# Designing a minibinder against an ArsR-type helix-turn-helix protein

The target, a bacterial HTH arsR-type domain-containing protein: MTAIELGRRFLETTRGQIVALLRRGARTVEELARSLGLTDNAVRAHLATLERDGIVRQEGVRRGQGAGKPAVLYDVHPGAEPLLSRAYPPVLSAMLEVLVDELPPERADALLREVGRRLARDVGGRAGGDLEARLGAAAAVLNALGGEVDVVPDDGTWRLRGYACPLSATVARRPEVCRAVEALVTEVAGTPVTECCDRATRPRCCFAVTPVS

The starting binder, 94 residues long: HNLSAQQDRALRFAFGFALEYLIDLKEENGGKPISKDEIREILERAFEDREDIVPVSDEEFDEFADLFEENFADLTEDNQDDIKDQAVERYINF

Computed backbone of the complex, before any changes:
Amino acid sequence: MTAIELGRRFLETTRGQIVALLRRGARTVEELARSLGLTDNAVRAHLATLERDGIVRQEGVRRGQGAGKPAVLYDVHPGAEPLLSRAYPPVLSAMLEVLVDELPPERADALLREVGRRLARDVGGRAGGDLEARLGAAAAVLNALGGEVDVVPDDGTWRLRGYACPLSATVARRPEVCRAVEALVTEVAGTPVTECCDRATRPRCCFAVTPVS
Amino acid sequence: HNLSAQQDRALRFAFGFALEYLIDLKEENGGKPISKDEIREILERAFEDREDIVPVSDEEFDEFADLFEENFADLTEDNQDDIKDQAVERYINF
């Protein structure tokens, strides 16, 4: 049994069908019930669970077709969209394999660092303040991307350390991707950092300020 | 574990995949017991390609497989969300 087969079976369930319809556009309970051949109450029960799980949300109202009360619209929660697309991780992994396998190592490294710098520009570039504040801004960027990272003291200086790396699955398979994260942190913090990640079964983020030698 | 909103969402989605599959399997096999190893395989597939958001250790998979095995005989569409909540709680407290 594969992950693709598991996802296909989910799409056959009532909850999966509701999510699929909502991905095509916001809908009311009545519209979902009609499309699926269910009662309004059955649809409401599924939506309550999906909403509690953060997969859907209430987003606006449909203006009446007549004198009736406006109906609440449901939509896919924006945070759920990356979970519903199962293409991103396999596509990213394949792109990294091609990049690493087909280019000289120094060329792949440079391109991955450029990815990190572009991500830094997208989030506003170099942070202000003292070193601790700039590393705090870098940690906030990583946490916005799904990491769980803190700024911690390190023998007279600071480092970033976390229990969850935002690219943990990719890092486990292709540690070269750490060059992009390293460059992202370097750019936001305005100081060079060196990756010290633990790549055991659960990769852990670590970026230490690089000594000037 | 401290969970971000995105990590909590991903956990619940992956556990949901596994539980829906187990409900279907139970109906297809007439309610016969399922092995812990089979449940663990299903859980591993549900978390596949989500490890960058919600990393799960071998020890954690073993614990979730125990939980689902313990509840498999009584597993229904009606109680799956309670079992999901218990699994999320175990991840948080691990």

The site centred on a hydrophobic patch formed by target L6, F10, I55, L83 and L84, with charged residues, including R9, R15, R52 and D53, around it. Binder helix 1 lay across the patch, helix 2 met the target's N-terminus, the following loop reached target R86 and S168, and helix 4 faced target R15, R52 and D53. All structures and binding effects were computed, not measured.

## 1. G16I

G16I, in helix 1, was predicted to stabilize the complex. Glycine had made no steady contact, whereas isoleucine reached target F10, and binder F13 shifted from that ring to target A80. Covering an aromatic surface probably helped, as may replacing a flexible glycine within a helix. This became the working design.

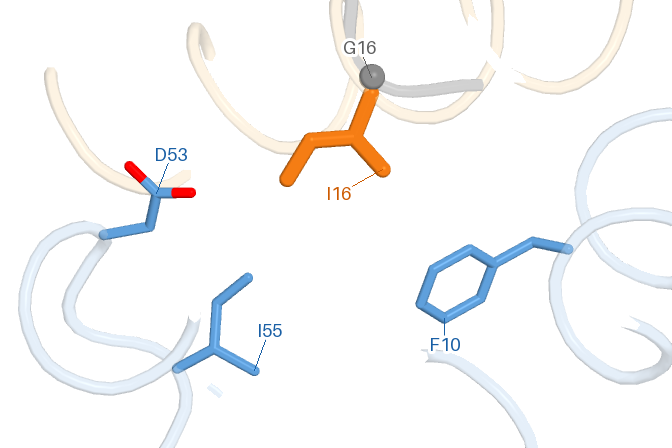
G16I near target F10, D53 and I55, with the old side chain gray, the new one orange and target residues blue. These views use one predicted model apiece and draw its polar contacts as dashes; only those that persist from model to model count as bonds in the text.

## 2. K84H

With K84H, the modelled interaction became much weaker. In helix 4, K84 had formed a salt bridge with target D53, despite the nearby positive charges of target R15 and R52. The variant could not be placed reliably. Histidine, shorter and mostly neutral, presumably could not sustain the bridge.

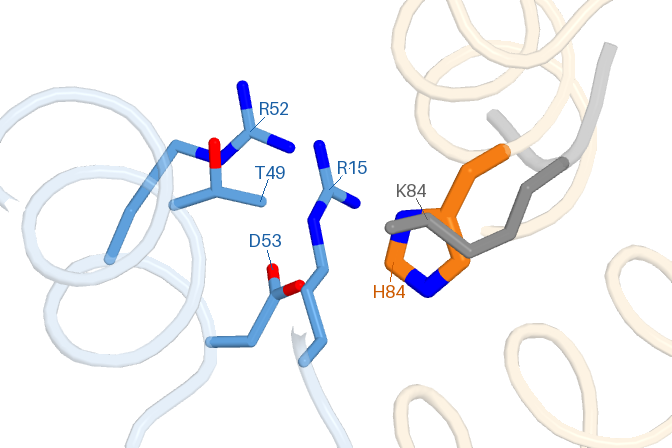
K84H among target R15, T49, R52 and D53.

## 3. P55D

The loop substitution P55D was predicted to destabilize the complex. Proline had lacked a steady partner, and aspartate gained a salt bridge to target R202, so the contacts did not explain the result. Losing proline's rigidity may have cost more than the bridge returned.

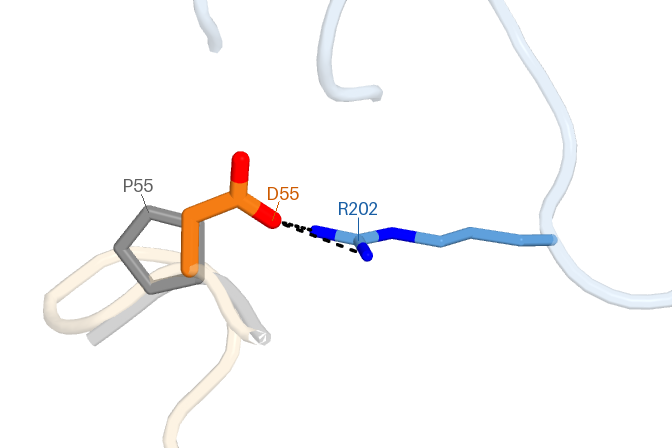
P55D beside target R202, with the old binder laid onto the new pose.

## 4. F17D + E48R + K84Y

The design carrying F17D + E48R + K84Y was predicted to bind far worse. Binder F17 had rested against target L6, G7 and F10, E48 had grazed target A3, and K84 had paired with target D53. No dependable arrangement emerged. A carboxylate in the hydrophobic patch and the loss of lysine's charge were both plausible causes.

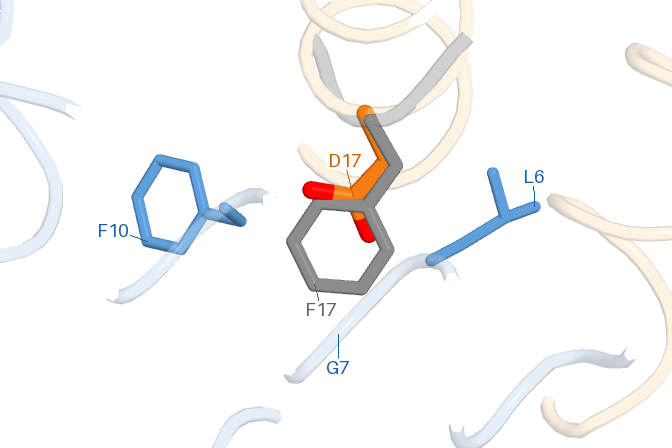
F17D near target L6, G7 and F10, with the variant laid onto the earlier pose.

## 5. Y21H + E51D + D52L

Y21H + E51D + D52L was predicted to be severely damaging. Binder Y21 had covered target M1, L6 and R9, while in the loop E51 had brushed target S168 and D52 had formed a salt bridge with target R86. The variant's placement was uncertain. A smaller ring or the missing charge could have been responsible, but the effects were inseparable.

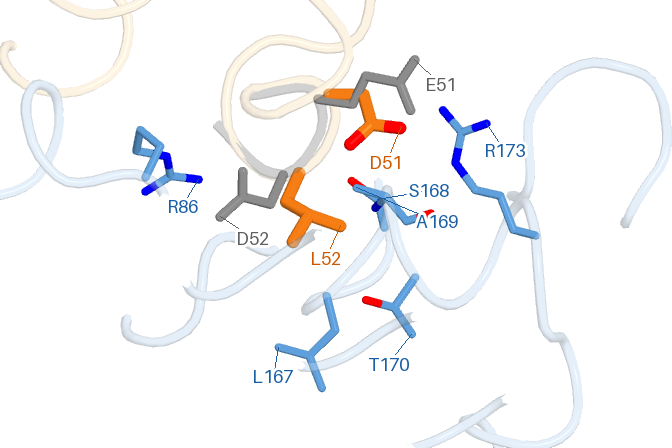
D52L and E51D overlaid on the earlier pose, near target R86, S168 and A169.

## 6. R50Y

R50Y left the modelled interaction essentially unchanged. This loop arginine had only skimmed target L83 and R86. Tyrosine lay against both and hydrogen-bonded to the L83 backbone, but binder F17 lost target G7 and binder D49 lost target A3, perhaps cancelling the gain. The working design kept its arginine.

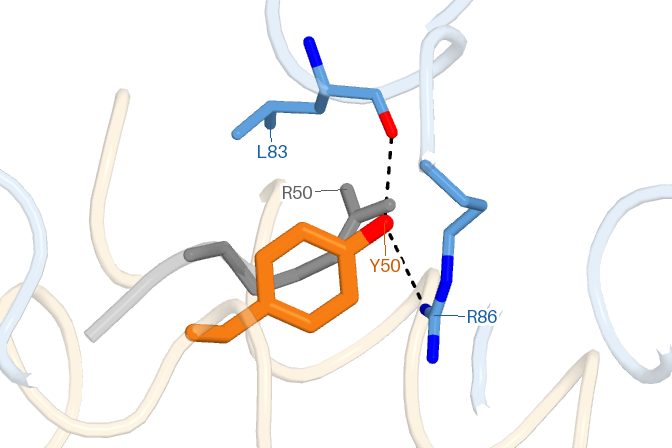
R50Y beside target L83 and R86.

## 7. H1M + R9T + E48D

Predicted binding fell sharply with H1M + R9T + E48D, and no trustworthy pose remained. Binder H1 and E48 had made little contact. Binder R9, however, had stretched along target G54, G79, A80 and L83 and hydrogen-bonded to the G54 backbone. Threonine lacks that reach, making R9T the likeliest cause, although it was not tested alone.

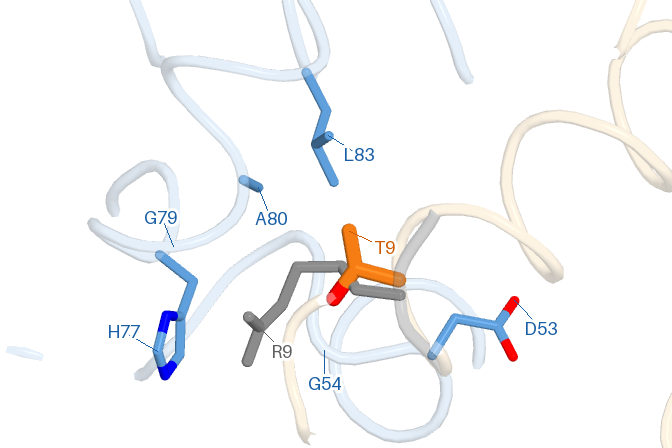
R9T overlaid on the earlier pose, near target G54, G79, A80 and L83.

## 8. R45K + D49P + R50Y

Together, R45K + D49P + R50Y were predicted to be advantageous, and all were carried forward. In helix 2, lysine kept contact with target M1 but gave up T2. Proline stayed against target A3 and R86, without aspartate's backbone hydrogen bond to R86. Tyrosine again engaged target L83 and R86. Since R50Y alone had been neutral, the gain seemed to need at least one companion substitution, perhaps through proline stiffening the loop.

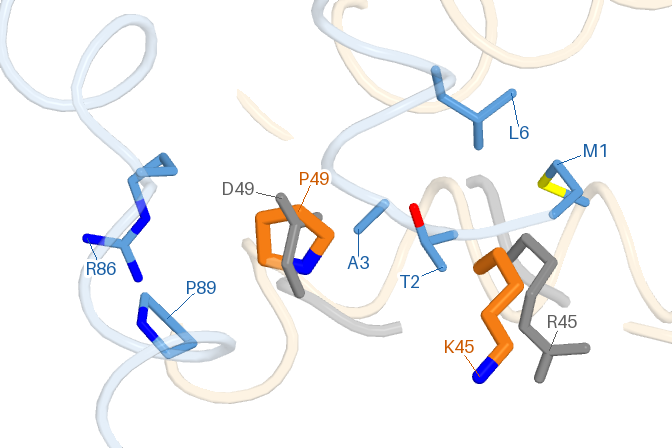
D49P and R45K near target M1, T2, A3 and R86.

## 9. F17M

F17M was predicted to be tolerated, without a gain, and was not adopted. Phenylalanine had by now touched only target F10, whereas flexible methionine also reached L6. Meanwhile binder F13 gained target F10 but lost A80 and L83, suggesting that hydrophobic packing had merely been redistributed.

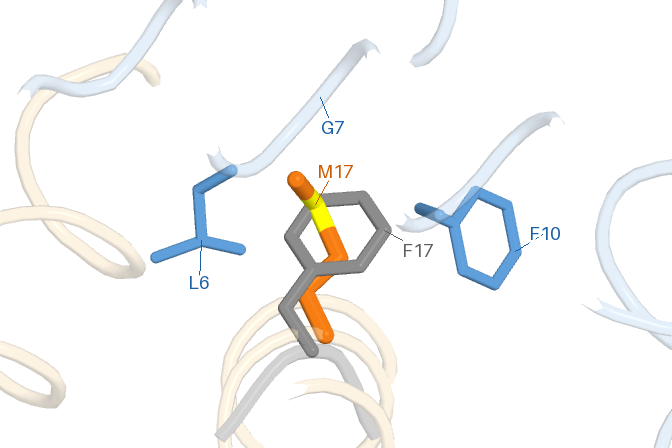
F17M beside target L6, G7 and F10.

## 10. E28K

The charge reversal E28K made little difference to predicted binding, and the working design stood. A salt bridge from helix 1 to target R9 disappeared, and lysine found no steady partner. Binder D24 gained packing against that same arginine, which may have compensated.

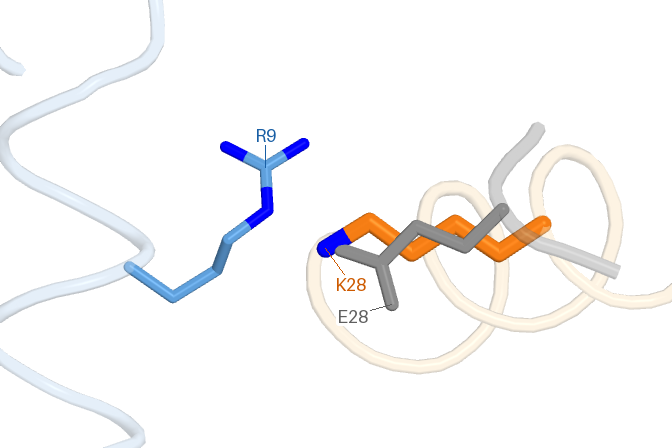
E28K beside target R9.

## 11. R9Y + E20Y + D81Y

R9Y + E20Y + D81Y was predicted to destabilize the complex greatly, leaving the binder's position unresolved. Previously, binder R9 had bonded to the target G54 backbone, E20 had touched target T13, and D81 had paired with target R15. Bulky, neutral rings probably suited these polar surroundings poorly, though no single substitution could be blamed.

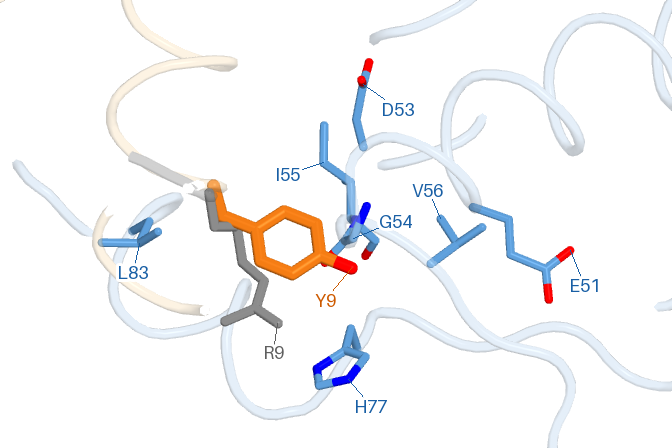
R9Y overlaid on the earlier pose, near target D53, G54, H77 and L83.

## 12. E20R + E48L + Y50M

The modelled interaction held level with E20R + E48L + Y50M, so none was kept. Arginine retained target T13 and added target R9, while leucine lost glutamate's marginal contacts. Methionine stayed against target L83 and R86 without tyrosine's hydrogen bond, suggesting that this bond was dispensable in this combination.

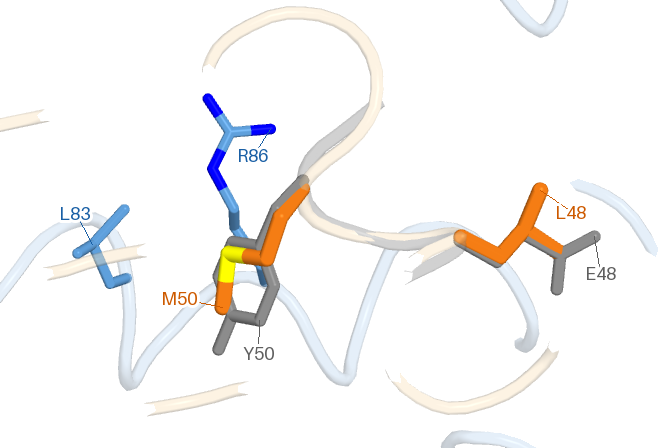
Y50M and E48L with target L83 and R86, the old binder laid onto the new pose.

## 13. F13Y + E20V + D24N

With F13Y + E20V + D24N, all in helix 1, the design was predicted to bind worse. Tyrosine kept target I55, L83 and L84 and exchanged A80 for F10. Valine added contact with target R9 and F10, while asparagine touched target R9 without aspartate's salt bridge. The lost charges, or a hydroxyl in the hydrophobic patch, may have outweighed the extra packing.

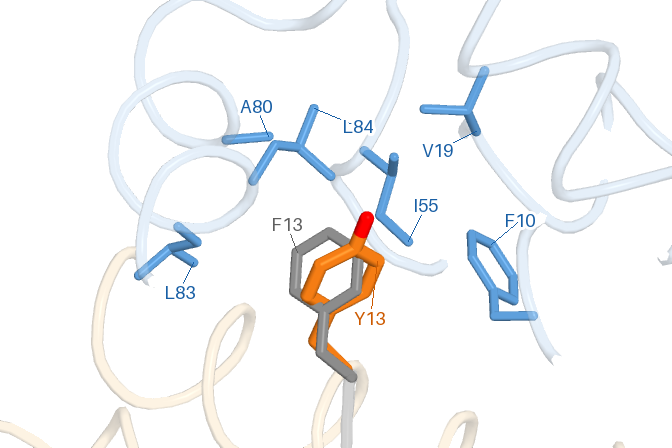
F13Y among target F10, I55, A80, L83 and L84.

## 14. A10L + F13L + P49D

A10L + F13L + P49D weakened the modelled interaction greatly. Binder L10 touched target L83 as alanine had, and L13 lost target A80. Binder D49 left target A3 and R86 for P89, and binder Y50 lost its hydrogen bond. These modest shifts did not fully explain so large a drop; crowding at position 10, the missing ring or a looser loop might each have contributed.

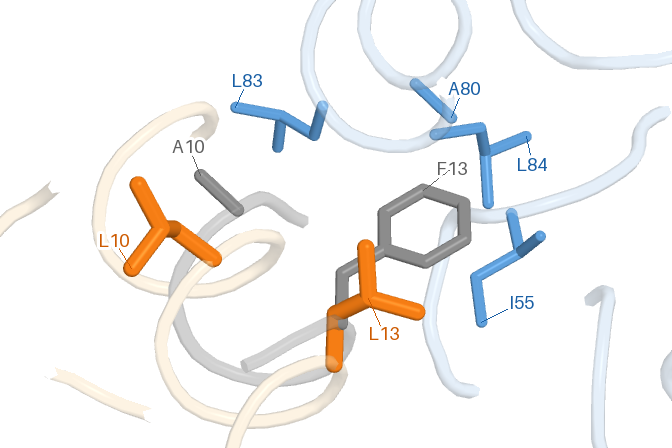
F13L and A10L near target I55, A80, L83 and L84.

## 15. F17M + E51Q + Q80F

The modelled interaction grew stronger with F17M + E51Q + Q80F, and all were kept. Methionine again spanned target L6 and F10. Binder position 51 traded contact with target A169 for a backbone hydrogen bond to S168. In helix 4, F80 lay against target R15, which glutamine had scarcely reached, and binder E20 and E77 gained salt bridges to that arginine. Aromatic rings pair well with arginine's flat, charged group. As F17M alone had been neutral, the gain probably involved E51Q, Q80F or both.

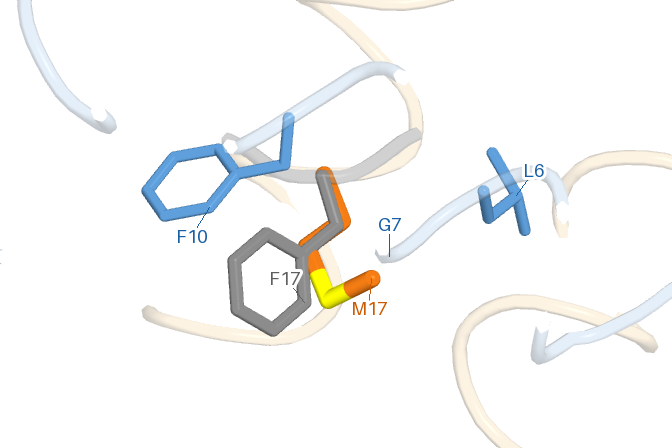
F17M with target L6, G7 and F10.

## What the predictions favor

Design 15 was the best overall and was predicted to bind far better than the start, with a confidently modelled interface. It carried G16I + F17M + R45K + D49P + R50Y + E51Q + Q80F.

Its sequence: HNLSAQQDRALRFAFIMALEYLIDLKEENGGKPISKDEIREILEKAFEPYQDIVPVSDEEFDEFADLFEENFADLTEDNFDDIKDQAVERYINF

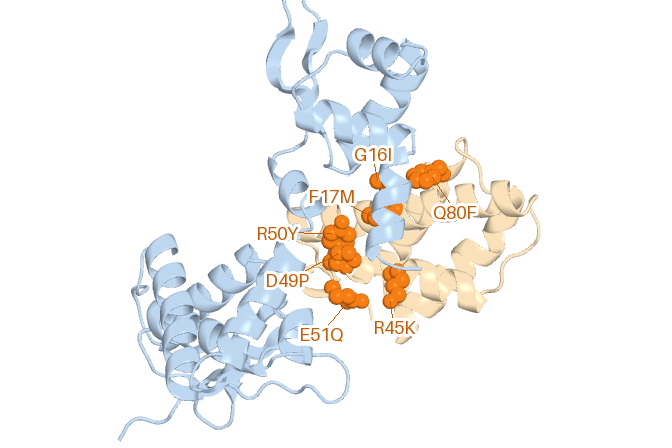
The final complex, with the target pale blue, the binder pale orange and side chains that differ from the start as orange spheres.

The predictions favor a hydrophobic face on binder helix 1: phenylalanine at 13, phenylalanine or methionine at 17, and Y21 over the target's N-terminal region. Isoleucine is preferred to glycine at 16, the only gain traced to a single substitution, although it was not among the final contacts. Binder position 9 appears to need arginine's length and hydrogen bonding.

On helix 4, they favor complementary charges, with binder K84 facing target D53, D81 facing target R15 and D85 facing target R52. An aromatic residue at binder position 80, and proline and tyrosine at loop positions 49 and 50, belonged to favorable combinations, while position 28 tolerated charge reversal.

The clearest substitutions to avoid are K84H and P55D. Evidence from combinations also argues against replacing binder R9 or F13, or placing a charge at 17, against the target's hydrophobic patch.